A tryptophan on a helix, flanked by a tyrosine, is the most distinctive residue of this site on ribosomal silencing factor RsfS from Planctomycetota. The binder is an antibody Fv. All structures are models, and computation rather than experiment decides whether a replacement strengthens binding, weakens it or leaves it alone.

Target: MLLPFELPVTESTSSPKSVRENARGHDLAIAIARIIEETRGKDIRILDLRSVTEVFDYFVIATGSSRRQMHAVSDEIERVVKAEWGDEKRGIEGYDESRWIVLDYGDVIVQLFDADSRQYWDLEHLWGDAKRVELPQSEESLRSTDS

Starting Fv: VH: QVQLTESGPGLVAPSQSLSITCTVSGFQFRLQPFHWVRQPPGKGLEWLVVINILGKPYYNSALKSRLSISKDNSKSQVFLKMNSLQTDDTAMYYCARQLPVIYWGQGTTLTVSS VL: DIELTQSPATLSVTPGDSVSLSCRASQSIISLLHWYQQKSHESPRLLIKYASTVSSGIPSRFSGSGSGTDFTLSINSVETEDFGMYFCQQDINFRLTFGGGTKLEIK

Predicted complex (target, then binder):
Amino acid sequence: MLLPFELPVTESTSSPKSVRENARGHDLAIAIARIIEETRGKDIRILDLRSVTEVFDYFVIATGSSRRQMHAVSDEIERVVKAEWGDEKRGIEGYDESRWIVLDYGDVIVQLFDADSRQYWDLEHLWGDAKRVELPQSEESLRSTDS
Amino acid sequence: QVQLTESGPGLVAPSQSLSITCTVSGFQFRLQPFHWVRQPPGKGLEWLVVINILGKPYYNSALKSRLSISKDNSKSQVFLKMNSLQTDDTAMYYCARQLPVIYWGQGTTLTVSS
Amino acid sequence: DIELTQSPATLSVTPGDSVSLSCRASQSIISLLHWYQQKSHESPRLLIKYASTVSSGIPSRFSGSGSGTDFTLSINSVETEDFGMYFCQQDINFRLTFGGGTKLEIK
């Protein structure tokens, strides 16, 4: 028995996590992934981090093709999320360089990489044992366009 | 404005342990990987460790057995511990944030001497 | 891990000379290579990011080039304030490595 509770966080061992409810964050992450898909982002991943950390609930990760396109993806996310969800981003990093852009929506974090950076940055170091959330097939993709 | 300020003991005897704190003022602490890097006097820079945005550490393999890193998002602090200090651990110790590119703290000097 | 080899170890030049400093990576790092200047008693100062992008506030006489494994920092018409150490650094997978440095000194 005799397990220490007060050990500092070190490699490979992390505190156990209870899964907390966050249906809104889940749905926002999916909405953002669809915006990225519609703006031609690639290699889109949604990760559920609720069992890995207390700081974030969901990551949405994607690859952009150019600085211009990554700006457009980032700007469209901001526009749609504000218009349809009422959420303002809390912050943004890396926008000018567009090698790795981070958009902060609190418990949902968006990460856009250029293709070179996506290839070489070790994604395991970012999300470890996070569960992948599958992007559901959109009902829009199953029907003709309509308002 | 973002600043990184290291604080540590300054002078430590051989075989003892180092504890250094990096205090960050500014936003986005939780969105950043943080590094510790050291520089012995008149020598090059040596990477020690990173702690990622999830709190998972990755260490320089040559020093792994003596190092530990942790962070406290609520206090915007990163902590470095290093055991079994020897005189060749004398160096300037820097914390640094990763995004958008590596951004250095002011550094704190550690001298290991009897 | 990825090793960075800088050459030469020392460059002795007269103000006004143009110089090139070399950094070679042991494997491809694409363009994730950054250049720093460090003067005595100071923290490293970022000069060039992502191999070729000049950092804000850095004089236009500094430029960077290269990709993959071979990288160059160029200084057009060295000024007296440019003397000091120059390091390259890579950050693939958040594991930093640094070159051994090139000392730029007055001849």
């Amino acid at each position: 028995m005799l397990l220490p509770f007060e050990l500092p966080v070190t490699e490979s061992t992390s505190s156990p996590k209870s899964v907390r409810e966050n249906a809104r964050g889940h749905d926002l992450a999916i909405a953002i992934a669809r915006i990225i898909e519609e703006t031609r982002g690639k290699d889109i991943r949604i990760l559920d981090l609720r069992s890995v950390t207390e700081v974030f609930d969901y990551f949405v990760i994607a690859t952009g093709s150019s600085r211009r396109q990554m700006h457009a993806v980032s700007d469209e996310i901001e526009r749609v999320v504000k218009a349809e969800w009422g959420d303002e981003k809390r912050g943004i990093e890396g926008y000018d360089e567009s090698r790795w852009i981070v958009l902060d929506y609190g418990d949902v974090i968006v990460q856009l990489f250029d293709a070179d950076s996506r290839q070489y940055w070790d994604l395991e170091h970012l999300w470890g044992d996070a569960k992948r959330v599958e992007l559901p097939q959109s009902e829009e993709s199953l029907r003709s366009t309509d308002s | 404005q973002v600043q990184l300020t290291e604080s540590g003991p300054g002078l430590v005897a051989p075989s003892q342990s180092l504890s250094i704190t990096c205090t960050v003022s500014g936003f986005q602490f939780r969105l950043q990987p943080f590094h510790w890097v050291r520089q012995p006097p008149g020598k090059g820079l040596e990477w020690l460790v990173v702690i990622n945005i999830l709190g998972k550490p990755y260490y320089n393999s040559a020093l792994k057995s003596r190092l530990s890193i942790s962070k406290d998002n609520s206090k915007s602090q990163v902590f470095l511990k290093m055991n079994s200090l020897q005189t060749d651990d004398t160096a300037m110790y820097y914390c640094a944030r990763q995004l958008p590119v590596i951004y250095w703290g002011q550094g704190t000097t550690l001298t290991v001497s009897s | 891990d990825i090793e960075l080899t800088q050459s030469p170890a020392t460059l002795s030049v007269t103000p006004g000379d143009s110089v090139s400093l070399s950094c070679r990576a042991s494997q491809s790092i694409i363009s994730l290579l950054h250049w720093y200047q460090q003067k005595s008693h100071e923290s490293p100062r970022l000069l060039i990011k992502y191999a070729s992008t000049v950092s804000s506030g850095i004089p236009s006489r500094f430029s960077g080039s290269g990709s993959g494994t071979d990288f160059t920092l160029s200084i057009n018409s060295v000024e007296t304030e440019d003397f000091g150490m120059y390091f390259c650094q890579q950050d693939i997978n958040f594991r930093l490595t640094f070159g051994g440095g090139t000392k730029l000194e007055i001849k």

Numbering is sequential along each chain. Binder residues are marked VH or VL, and unmarked residues belong to RsfS.

## Design 1

VH R30P removes an arginine that forms a salt bridge with Asp104, hydrogen-bonds to the Gly106 backbone and lies against Phe56, near Arg90. VL F94L replaces a ring touching Trp100 and Trp121. The pair is predicted to diminish binding, so the starting Fv remains the incumbent. No reliable pose emerges, though proline cannot reproduce arginine's polar bonds.

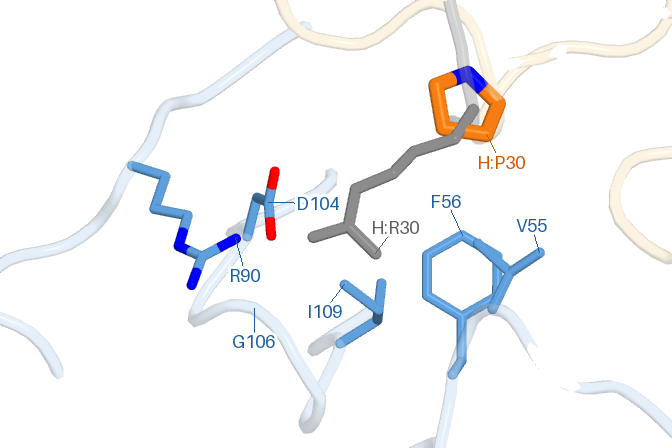
VH R30P near Phe56, Asp104 and Gly106, with the old side chain gray, the new one orange and target residues blue. Each close-up shows one of several predicted models, with close polar atoms joined by dashes; the text follows the consensus of the predictions, so the two can differ.

## Design 2

VL L32R replaces a leucine on Trp121, and VL K49R alters the salt-bridge partner of Glu97. VH Y58L and VL R95N change residues without lasting target contact. Computed binding goes down sharply. The complex cannot be placed with confidence, but a charge beside Trp121 may be poorly tolerated.

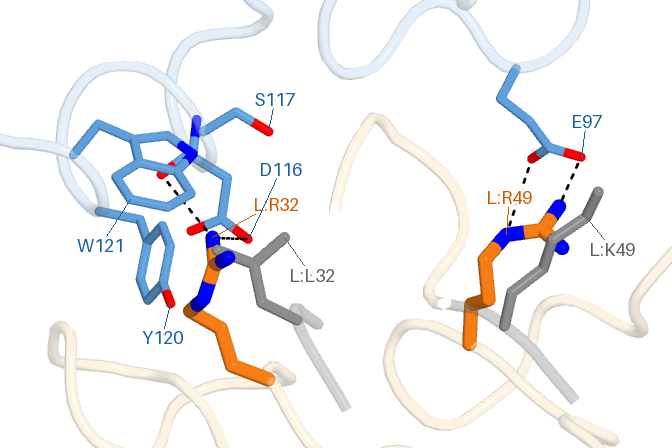
VL L32R and VL K49R with Glu97, Tyr120 and Trp121.

## Design 3

VH P33I replaces a CDR-H1 proline that makes no consistent contact with RsfS. The design ranks higher and becomes the incumbent. The isoleucine reaches Trp100, probably helping by covering its ring with nonpolar surface. VH Pro100 also meets Trp100, VH Leu99 gains Glu93, and the VL Asp91 backbone hydrogen-bonds to Trp121.

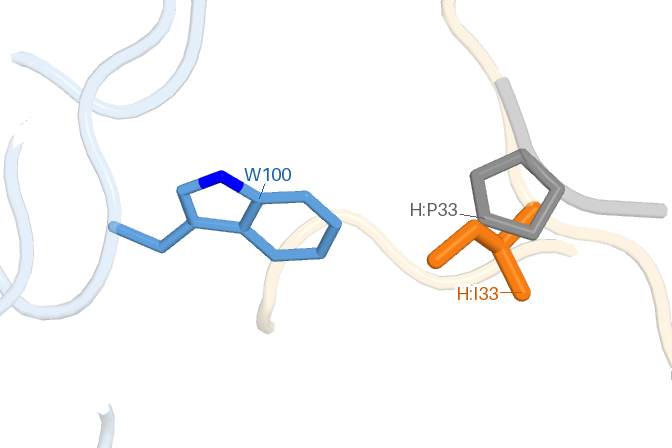
VH P33I beside Trp100.

## Design 4

VH L31I reshapes a leucine touching Phe56, Val102, Asp104 and Ile109, while VL N93S replaces an asparagine bonded backbone to backbone with Tyr120. The combination is computed to be unfavorable. The isoleucine trades Phe56 and Ile109 for Glu93, and the serine leaves the target. The lost backbone bond suggests a shifted CDR-L3, although either replacement could be responsible.

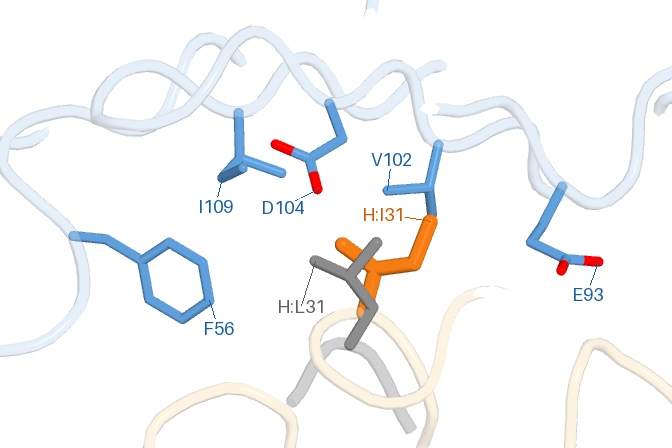
VH L31I among Phe56, Glu93, Val102, Asp104 and Ile109.

## Design 5

VL N93S, at that Tyr120 contact, now accompanies VH L54I, where leucine rests on Leu49, Thr53, Phe56 and Trp127. This design ranks lower than the incumbent. The isoleucine touches Phe56 and Phe59, while the serine only grazes Tyr120 and Glu124. Losing the same backbone bond again casts suspicion on the serine without isolating it.

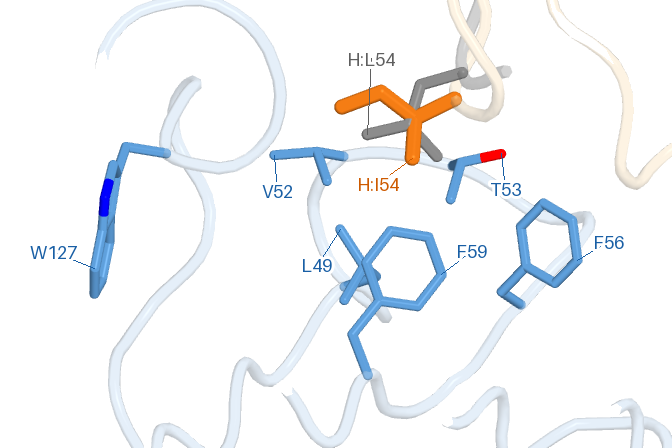
VH L54I with Leu49, Thr53, Phe56, Phe59 and Trp127.

## Design 6

VH P100E replaces a proline on Trp100 and Trp121, and VH Q98G a glutamine that brushes both. VH Y58A removes a ring from Leu126, and VL N93S again changes the partner of Tyr120. Together they are expected to hurt binding badly. Alanine and glycine make no steady contact, and serine touches Tyr120 without the backbone bond. The glutamate hydrogen-bonds to the Ser98 backbone but lies near Glu97, where repulsion is likely.

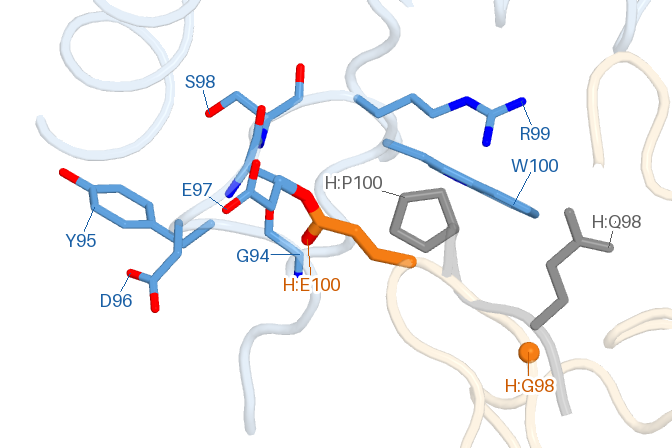
VH P100E and VH Q98G near Glu97, Ser98 and Trp100.

## Design 7

VH Q98L changes the glutamine at the edge of Trp100 and Trp121, and VL L32V shortens a leucine now lying on Tyr120. Computed binding goes down. The valine keeps Tyr120, but the new leucine finds no partner. The cost may be indirect, since VH Leu99 loses Glu93 and VL Asp91 loses its bond to Trp121.

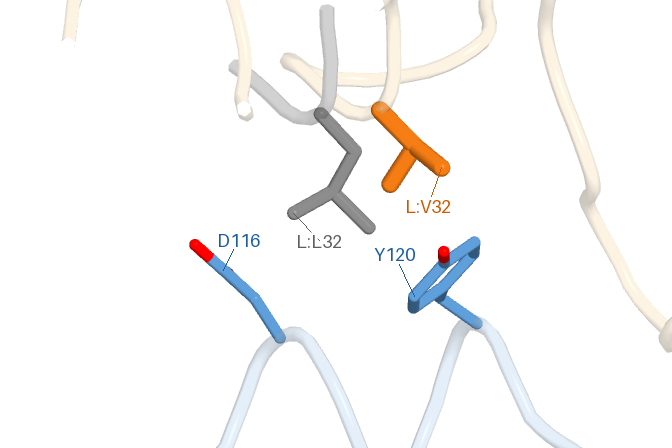
VL L32V beside Asp116 and Tyr120.

## Design 8

VH P100E and VL F94L replace residues touching both Trp100 and Trp121, the phenylalanine also reaching Leu126. VL I92R changes a contact with Tyr120, and VL T53S a marginal one with Arg99. The design ranks far lower. The glutamate again sits by Glu97, the leucine loses Trp100, the arginine skims Gln119 and Tyr120, and the serine has no stable contact. Exchanging tryptophan packing for neighboring negative charges plausibly contributes.

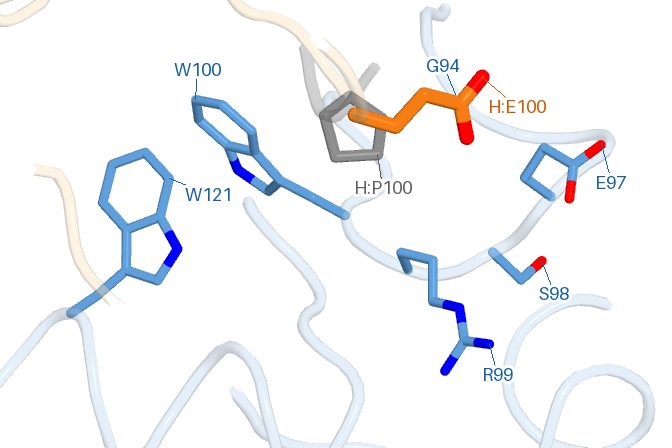
VH P100E with Glu97, Trp100 and Trp121.

## Design 9

VH L54H alone replaces the leucine nestled among Leu49, Thr53, Phe56 and Trp127. It is predicted to diminish binding greatly. There is no dependable pose to inspect, but a flat, polar imidazole probably suits this largely hydrophobic patch less than an aliphatic side chain does.

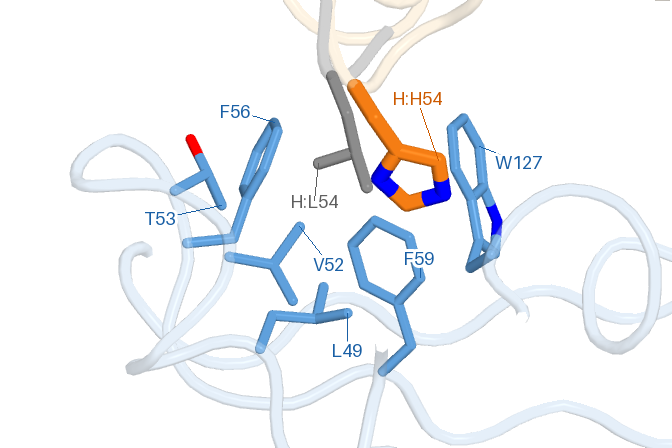
VH L54H laid onto the incumbent's pose, among Leu49, Thr53, Phe56 and Trp127.

## Design 10

VH L31I and VH L54I revisit the leucines that share Phe56. With them come VH I53L, at a contact with Phe59 and Trp127, and VL L32F, at Tyr120. The set is computed to be favorable, and all four replacements pass into the incumbent.

The phenylalanine spans Asp116, Ser117 and Tyr120. VH Ile31 meets Glu93, Val102 and Asp104, VH Ile54 covers Thr53, Phe56, Phe59 and Trp127, and VH Leu53 makes only glancing contact. Broader coverage of the helix may explain the gain, though no replacement is isolated. Both isoleucines, earlier paired with VL N93S, are evidently acceptable in this setting.

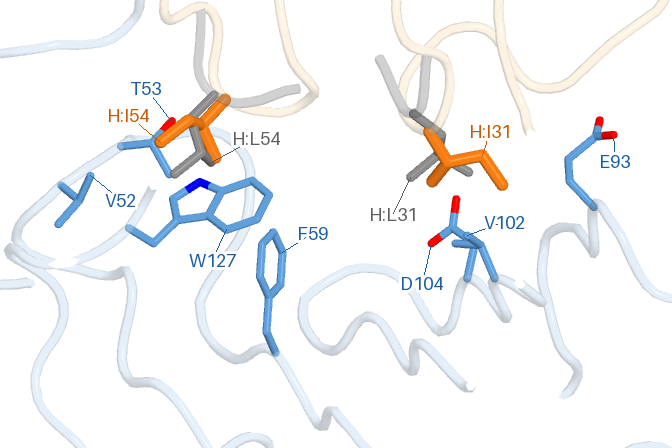
VH L54I and VH L31I with Thr53, Phe59, Glu93, Val102 and Trp127.

## Design 11

VH L99M replaces a CDR-H3 leucine lying across Glu93, Trp100 and Val102. Computed binding is essentially unchanged, and the incumbent keeps leucine. Methionine touches the same residues, suggesting that either nonpolar chain fits this strand surface.

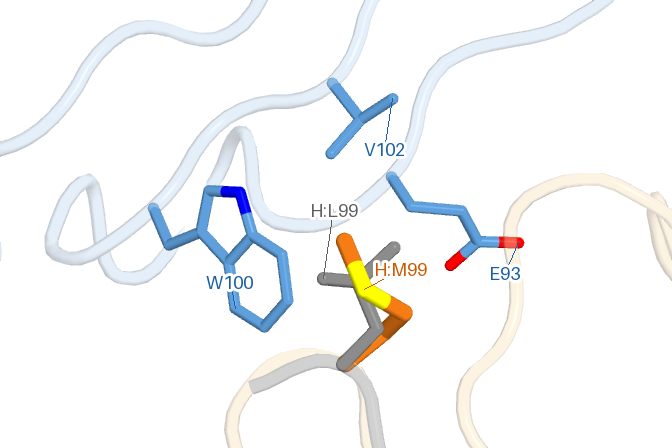
VH L99M over Glu93, Trp100 and Val102.

## Design 12

VL Y50F removes the hydroxyl from a ring against Arg99, and VL I92R replaces the isoleucine on Tyr120. The pair is predicted to boost binding, and both are carried forward. The phenylalanine keeps Arg99 and adds Trp121, while the arginine lies on Tyr120 and bonds to it through its own backbone. VL Ile29 also reaches Tyr120, and VL Gln90 and VL Asp91 hydrogen-bond to Tyr120 and Trp121, respectively. VL seems to settle more closely around the helix, with no salt bridge from the new charge.

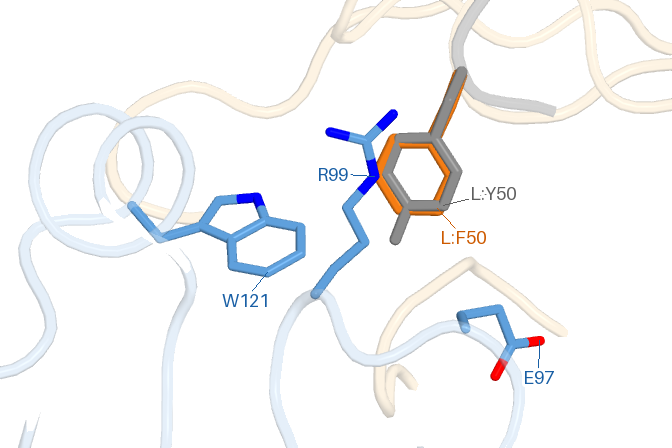
VL Y50F with Glu97, Arg99 and Trp121.

## Design 13

VL F50Y restores the hydroxyl beside Arg99 and Trp121, and VL F94L replaces the ring touching Trp100, Trp121, Leu123 and Leu126. These replacements are expected to hurt. The tyrosine exchanges Trp121 for Glu97. The leucine keeps Trp121 but moves to Tyr120, Glu124 and His125 from its other partners. Reduced hydrophobic packing around the tryptophans is a likely cause.

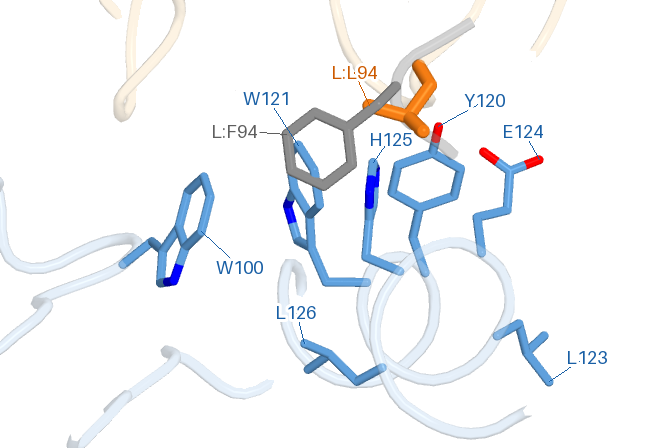
VL F94L among Trp100, Tyr120, Trp121, Leu123 and Leu126.

## Design 14

VL F32T removes the ring covering Asp116, Ser117, Tyr120 and Trp121, and VL K49P removes the framework lysine paired with Glu97. The result ranks lower. Threonine holds only Tyr120, proline makes no lasting contact, and VL Asp91 and VL Asn93 lose their bonds to Trp121. Both the missing salt bridge and the thinner helix coverage could matter.

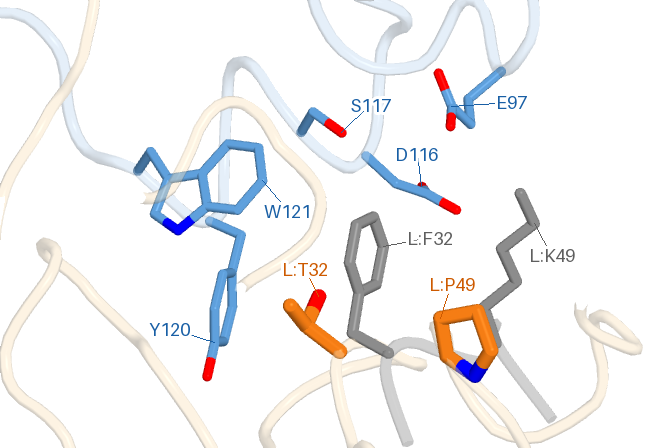
VL F32T and VL K49P with Glu97, Asp116, Tyr120 and Trp121.

## Design 15

VL N93Y replaces the asparagine bonded to the backbones of Tyr120 and Trp121. VL F94R replaces the phenylalanine among Trp100, Trp121, Leu123 and Leu126. Computed binding goes down steeply. The tyrosine scarcely reaches Tyr120, and the arginine finds no steady partner, probably because this nonpolar cluster offers nothing to offset its charge.

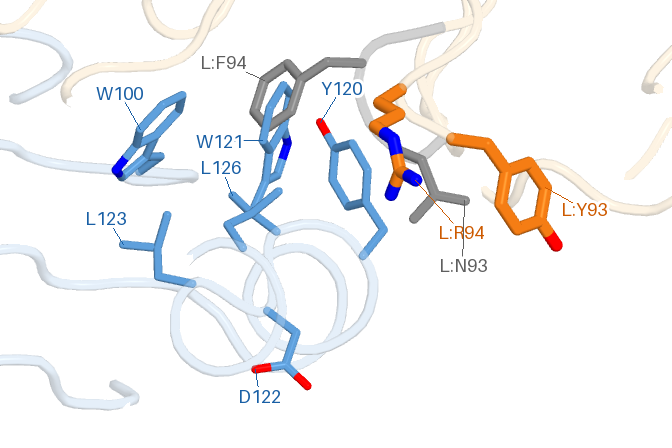
VL F94R and VL N93Y near Trp100, Tyr120, Trp121 and Leu126.

## What the site favors

Design 12 is the best overall and ranks far higher than the start, with a confidently predicted interface. It carries VH L31I, P33I, I53L and L54I, and VL L32F, Y50F and I92R.

Final Fv: VH: QVQLTESGPGLVAPSQSLSITCTVSGFQFRIQIFHWVRQPPGKGLEWLVVINLIGKPYYNSALKSRLSISKDNSKSQVFLKMNSLQTDDTAMYYCARQLPVIYWGQGTTLTVSS VL: DIELTQSPATLSVTPGDSVSLSCRASQSIISFLHWYQQKSHESPRLLIKFASTVSSGIPSRFSGSGSGTDFTLSINSVETEDFGMYFCQQDRNFRLTFGGGTKLEIK

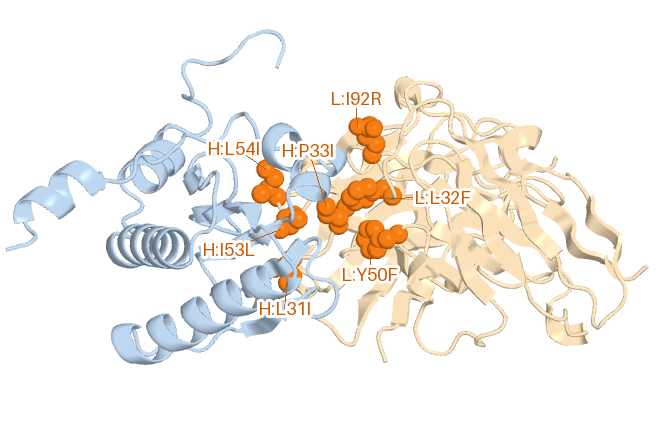
The final complex, with RsfS pale blue, the Fv pale orange and side chains that differ from the start as orange spheres.

The predictions favor nonpolar cover for the target's aromatic residues. Phenylalanines at VL 32, 50 and 94 surround Trp121, and aliphatic side chains at VH 33 and 99 cover Trp100, with isoleucine at VH 33 the only gain shown in isolation. Leucine or isoleucine suits VH 31 by Val102, and VH 53 and 54 by Phe59 and Trp127.

Around this core, the favored designs keep the salt bridges from VH Arg30 to Asp104 and VL Lys49 to Glu97, along with VH Pro100 and the backbone bond from VL Asn93 to Tyr120. The predictions argue directly against histidine at VH 54. Combined replacements also caution against glutamate at VH 100 near Glu97, arginine or smaller side chains at VL 32 and 94, and serine or tyrosine at VL 93.